Substitutions in a minibinder against a plant arsenate reductase

The binder covers a surface of the land plant arsenate reductase (glutathione/glutaredoxin) where a loop bearing leucine, glutamine and valine runs into a helix rich in arginine and lysine. All structures and binding effects described here come from computer modelling, not from measurement.

Target sequence: MAPSITYITGPQLLSLKSHPNTAIIDVRDDERSSDGHIAGSLHFANATFLNKLPSLVEATKDKDTLVFHCALSQVRGPKCARRFVDYLAAAKDVGVKNVMVLERGYNGWQASGMPVCRCRDDPCKGV

Starting binder sequence, 77 residues: GKILSEDDQYQIIMDIAYDVDPEIYEFLKKNGFKKFQEKYSVKEIKELFKKYKKLDPEFRKMPFEIIIKNGKLYIKQ

This is the structural model for those sequences.
Amino acid sequence: MAPSITYITGPQLLSLKSHPNTAIIDVRDDERSSDGHIAGSLHFANATFLNKLPSLVEATKDKDTLVFHCALSQVRGPKCARRFVDYLAAAKDVGVKNVMVLERGYNGWQASGMPVCRCRDDPCKGV
Amino acid sequence: GKILSEDDQYQIIMDIAYDVDPEIYEFLKKNGFKKFQEKYSVKEIKELFKKYKKLDPEFRKMPFEIIIKNGKLYIKQ
């Protein structure tokens, strides 16, 4: 049974970031390097997302919660989250329990003064 | 609903066109949103959103509304 997709706010994600079983998945394309990113996030760009689904599953195999986002979480973020859920369902994978989308995306996160990072590491080592 | 900012409208249309309409994507990337508003009709943009909904049927349960104000096209959410 595949998890339902829920939306969370920036403050809710900030709280979840302290949880070791949560991964943040940035599906923006080139904006990650130019605009910065949410500290601690992994990069699985929309342009290659389907090709990298097996890698995403492997990179998050120890996680029970994935939070997807793009710039606004209106197009790319929700799409990638649905593709991931469909992939888990087809593979009958039951490890991930919660799939979420950050409402307002990176742009909302940044505009709210939440922690951002500009490192080139993936995953980001920032807090 | 509210009319989205120009930057948000640009980003939404860029994200959609990337997947389903390379001509609109390249025009918007090269020329920006203001020239896009001058070139493309409401009908053409509604067709773009329809193409995307076929690609992703769960795309937005509440549809974007496309309106004309002061002779220019806007997206309202």

The binder's first helix lays D8, Q11, I12, D15 and I16 along target A71, L72, Q74 and V75. Binder D15 and D19 form salt bridges with target R76 and K79, respectively. Binder Y52, in the fourth helix, rests on target V75, and the following loop reaches target Q74, V75, K79 and R82. Each candidate is made from the incumbent, the best design so far, and compared with it. Residues belong to the binder unless marked as the target's.

The first candidate, I16->F with D56->W, gives a large loss in predicted affinity. In the incumbent, I16 rests on target V75, while D56 lies against target K79 and pairs with target R82. The candidate has no reliable bound structure. Added bulk and lost negative charge are both plausible causes, and this pairing cannot separate them.

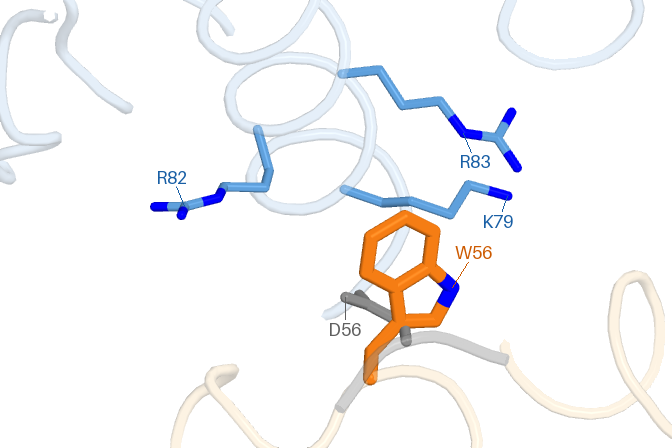
D56->W with target K79, R82 and R83; in close-ups the old side chain is gray, the new one orange and target residues blue. Here and below, any dashes link polar atoms that lie close in one sampled model; the text counts only contacts that most of the models share.

With Y52->V and R60->S, predicted affinity sinks far below the incumbent's. Y52 covers target V75, and loop residue R60 hydrogen bonds to target Q74. Both replacements are much shorter and may fail to reach those partners, although the binder's placement is too uncertain to confirm this.

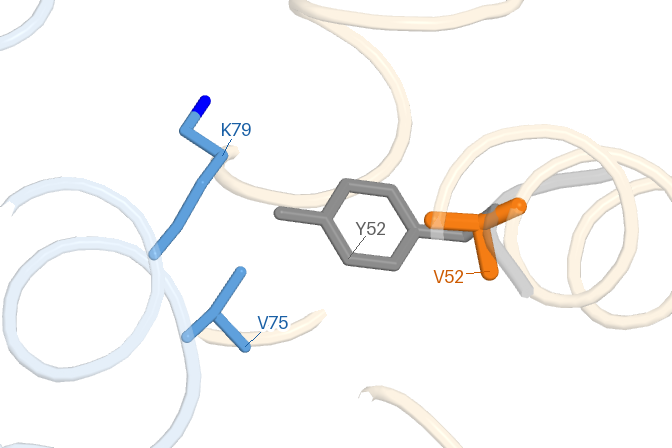
Y52->V with target V75 and K79.

Applied to the incumbent, D21->N and D56->F are predicted to disfavor binding. Loop position 21 makes no lasting target contact in either form. F56 lies against target K79 and R83 but cannot keep the aspartate's salt bridge to target R82. Binder E58 takes up that pairing, apparently without making up the difference.

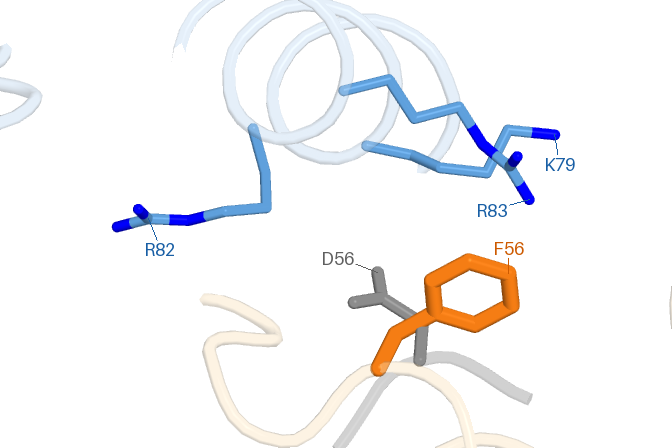
D56->F with target K79, R82 and R83.

Next to the incumbent, the D15->F and R60->Y candidate is expected to bind far worse. D15 sits against target V75 and R76 and pairs with the arginine's charge, which phenylalanine cannot do. The R60 side chain that bonds to target Q74 is also replaced. No dependable complex emerges, so the lost salt bridge is only a possible explanation.

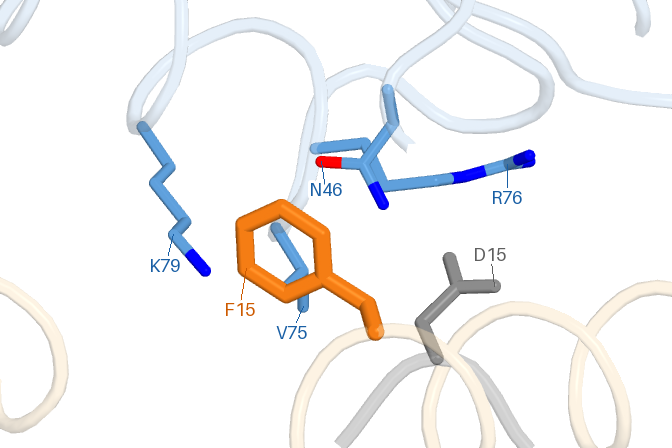
D15->F with target N46, V75, R76 and K79.

The computed consequence of Q11->K and R60->F is greatly weakened binding. Q11 normally lies on target A71 and L72. Lysine brings positive charge toward an already basic surface, and phenylalanine cannot reproduce the side-chain hydrogen bonding of R60 to target Q74. Either change may explain why the binder finds no clear position.

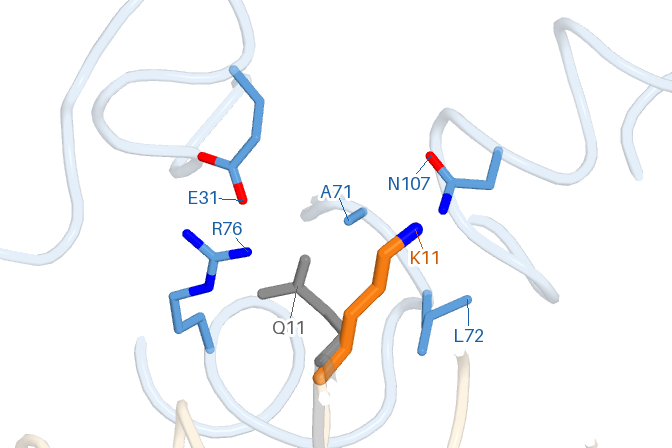
Q11->K with target E31, A71, L72, R76 and N107.

Combining D56->R with F59->M brings a large drop in predicted affinity. The first substitution reverses a charge that pairs with target R82, and the second exchanges an aromatic ring on target V75 for a flexible chain. Repulsion from the basic helix is a reasonable inference, but there is no trustworthy structure to check it against.

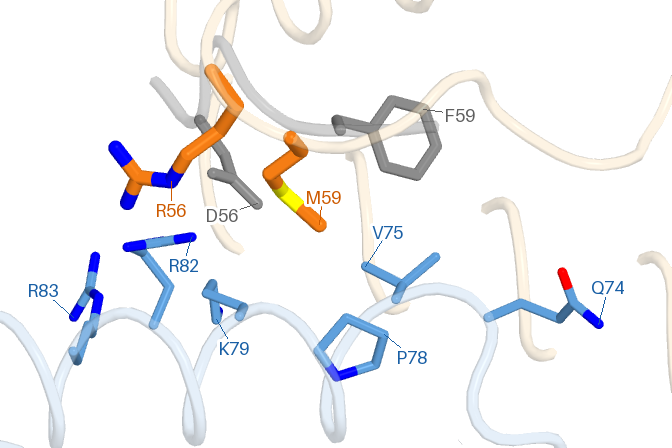
D56->R and F59->M with target Q74, V75, P78, K79, R82 and R83.

The modelled affinity of the Q11->D and R60->G candidate falls far below the incumbent's. Aspartate puts a shorter, charged group where Q11 meets nonpolar target A71 and L72, while glycine removes the side chain that reaches target Q74. The binding geometry is unresolved, and neither substitution can be singled out.

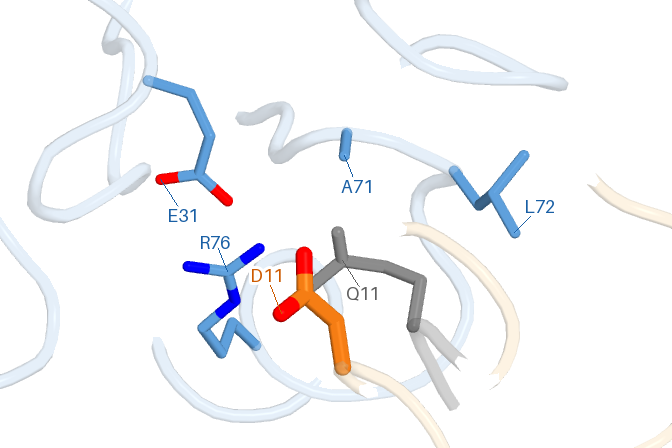
Q11->D with target E31, A71, L72 and R76.

Introducing Y52->F and F59->L strongly disfavors binding in the model. Both original rings touch target V75. The changes are conservative, removing a hydroxyl at 52 and keeping a nonpolar side chain at 59, yet the binder cannot be placed with confidence. Hydrophobic character alone may be insufficient around this valine.

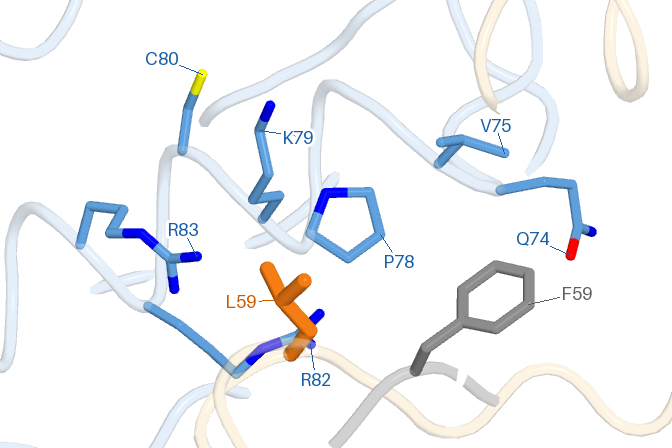
F59->L with target Q74, V75, P78, K79, C80, R82 and R83, the candidate overlaid on the earlier design's pose.

Compared with the incumbent, the D56->T and R60->M candidate is predicted to bind much worse. T56 loses steady contact with the target, including the salt bridge to target R82. M60 gives up the hydrogen bond to target Q74 and lies on target P78 and K79. Nearby, P57 replaces E58 against target R82, and F59 reaches target I5 and P78. The new packing seems a poor exchange for the polar interactions.

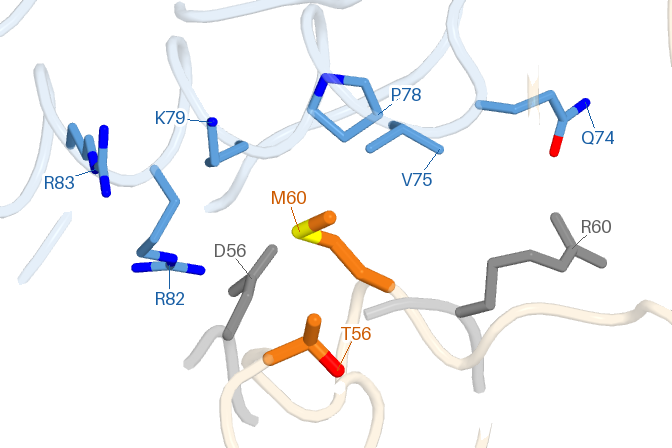
R60->M and D56->T with target Q74, V75, P78, K79, R82 and R83.

The expected result of D19->G and Y52->L is much weaker binding. Glycine removes the carboxylate that pairs with target K79 and may loosen the first helix. Leucine replaces the ring resting on target V75. The modelled complex is too uncertain to show which matters more.

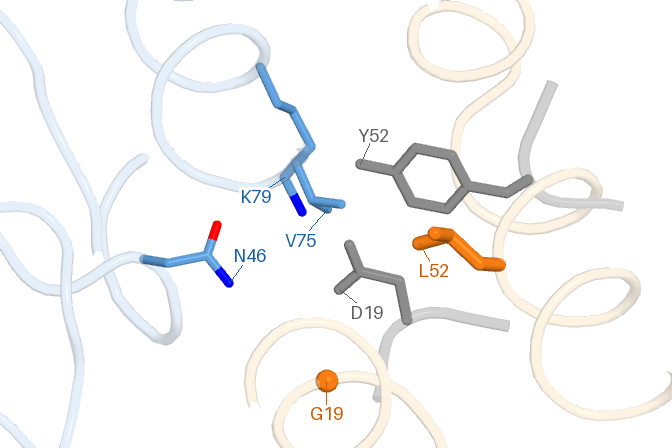
Y52->L and D19->G with target N46, V75 and K79.

The pair E58->W and F59->Y yields a loss in predicted affinity. W58 still lies against target R82, as the glutamate does, but offers no complementary charge. Y59 no longer holds the contact with target V75, and the salt bridge from D56 to target R82 disappears. The larger side chains may seat this loop less well.

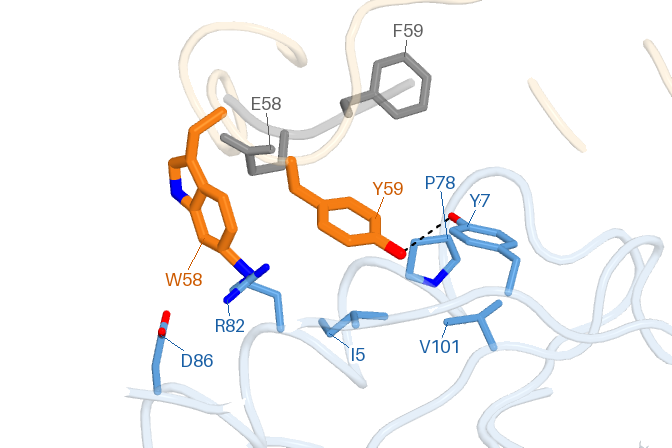
F59->Y and E58->W with target I5, Y7, P78, R82, D86 and V101, the old binder overlaid on the new pose.

With R60->G and M62->G, predicted affinity rises above the incumbent's. G60 gives up the hydrogen bond to target Q74, and G62 only grazes target Y7, where methionine makes no lasting contact. The gains appear further along the chain: P63 meets target Y7, F64 meets target E103, and I66 meets target Q74. Glycine's backbone freedom may let this segment settle onto the surface. R60->G also occurs in the unfavorable Q11->D candidate, so the accompanying substitution matters. Both glycines are carried forward in the new incumbent.

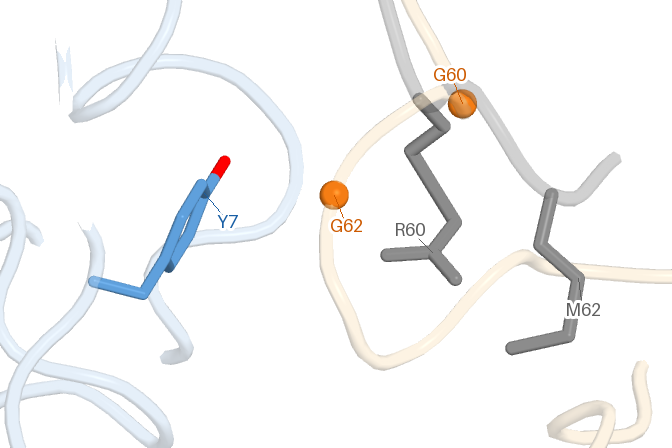
M62->G and R60->G with target Y7, the old binder overlaid on the new pose.

Applied to this incumbent, Q11->Y and F64->Y are predicted to disfavor binding strongly. Y11 keeps the contact with target L72 but loses target A71. In the loop, Y64 stays against target E103 and hydrogen bonds to it, but the backbone hydrogen bond from F64 to target Q74 is gone. The new hydroxyl may draw the loop out of a better position.

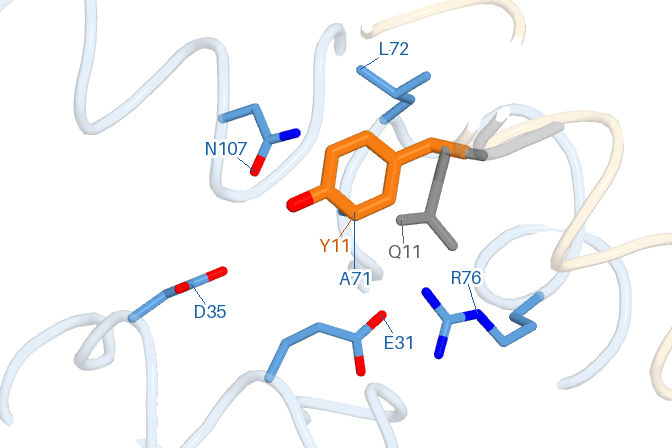
Q11->Y with target E31, D35, A71, L72, R76 and N107.

Relative to the incumbent, the D8->F and F59->W candidate is expected to bind worse. Position 8 stays on target L72. Where F59 now only brushes the target, W59 rests on target V75 and hydrogen bonds to the backbone of target Q74. D19 adds a hydrogen bond to target N46, and D56 regains target K79. However, F64 leaves target E103 and I66 leaves target Q74, losses that may outweigh the additions.

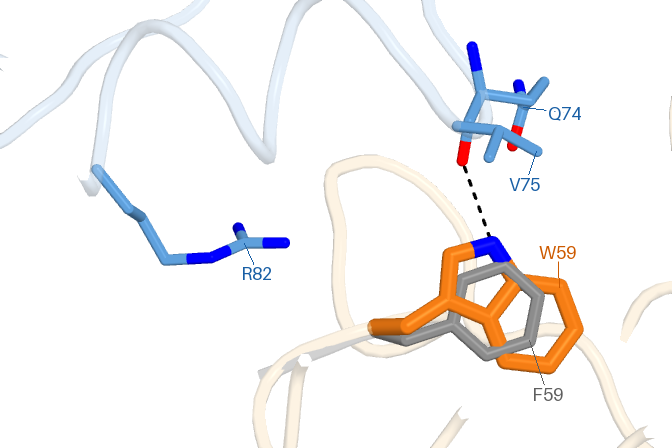
F59->W with target Q74, V75 and R82.

The modelled effect of D8->M and I66->Y is sharply weakened binding. M8 remains on target L72, while Y66, in the first strand, trades packing against target Q74 for a hydrogen bond. Again D19 bonds to target N46, D56 touches target K79, and F64 leaves target E103. D15 also comes close to the like charge of target E31. That repulsion and the lost packing may both contribute.

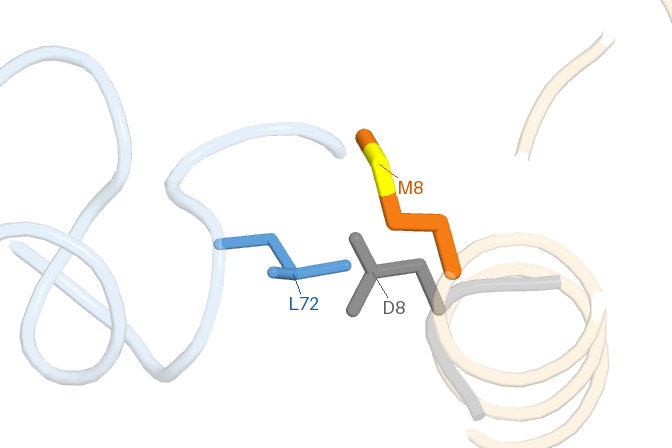
D8->M with target L72.

Substituting D15->L and P63->N produces a large loss in predicted affinity. Leucine cannot form the salt bridge to target R76, and asparagine replaces the rigid proline that sits on target Y7. No convincing bound arrangement is found. The result echoes the D15->F candidate and suggests that this charge matters, though neither candidate isolates it.

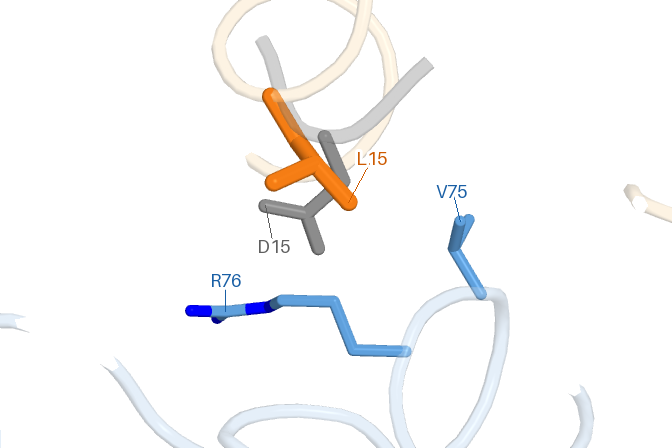
D15->L with target V75 and R76.

The computed affinity of the D56->N and I75->F candidate climbs above the incumbent's. N56 exchanges the salt bridge to target R82 for a hydrogen bond to target R83. E58 now pairs with target R82 and lies against target I5 and P78, while Q11 loses target A71. In the second strand, binder F75 lightly touches target Q74, where isoleucine has no steady contact. Sharing the arginines between N56 and E58 may explain the gain, but a role for F75 cannot be excluded. Both substitutions are carried forward.

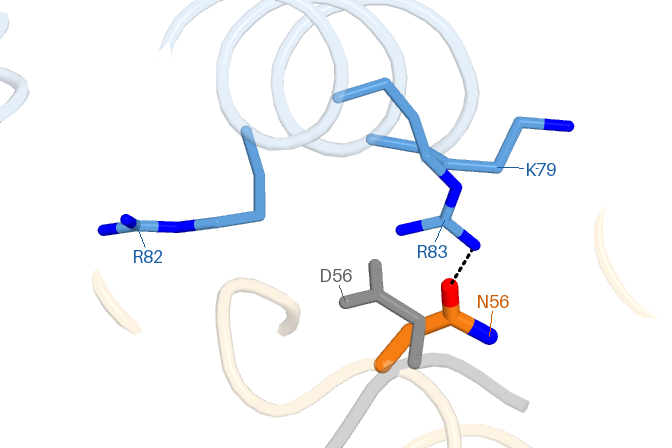
D56->N with target K79, R82 and R83.

Made in the new incumbent, I12->L and I66->V strongly disfavor predicted binding. L12 keeps target Q74 but loses target L72, and the shorter V66 no longer holds its contact with target Q74. A new hydrogen bond from D8 to target N107 does not appear to compensate. Small changes in branching and length seem enough to spoil the fit around this target loop.

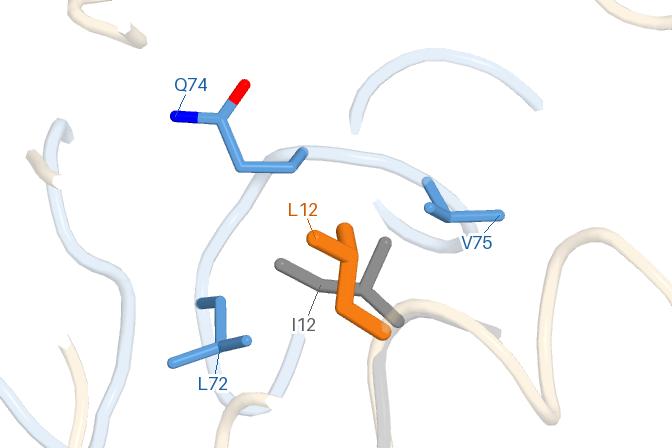
I12->L with target L72, Q74 and V75.

The best design overall carries D56->N, R60->G, M62->G and I75->F. It is predicted to bind far better than the starting binder, and its interface is modelled with confidence.

Final binder sequence: GKILSEDDQYQIIMDIAYDVDPEIYEFLKKNGFKKFQEKYSVKEIKELFKKYKKLNPEFGKGPFEIIIKNGKLYFKQ

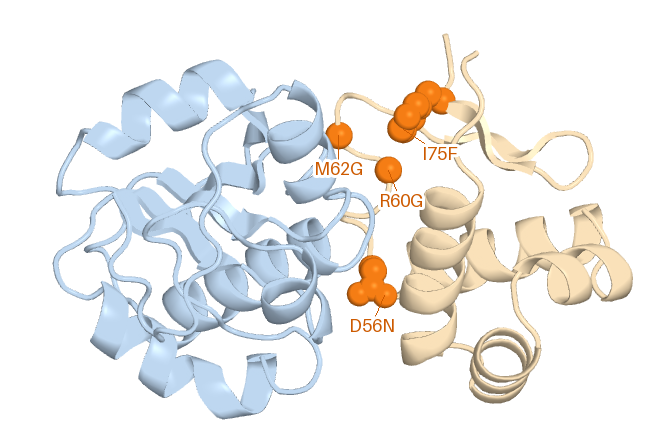
The whole final complex, with the target pale blue, the binder pale orange and side chains that differ from the start as orange spheres.

Because every candidate changes a pair of residues, preferences at single positions remain inferences. The predictions favor close packing around the target loop, with D8, Q11 and I12 on target L72, I12 and I66 on target Q74, and I16 and the aromatic Y52 and F59 on target V75. Along the basic helix, they favor acidic side chains at 15, 19 and 58, facing target R76, K79 and R82, and a small amide at 56 bonding to target R83. Glycines at 60 and 62 appear to let P63 and F64 extend the interface over target Y7, E103 and R104, with the F64 backbone bonding to target Q74.

The predictions argue against removing the charges at 15 and 19, placing an aromatic or positive side chain at 56, and reshaping residues 11, 12, 52, 59 or 66, even conservatively. They also give no support to adding hydrogen bonds at the expense of the contacts made by F64 and I66.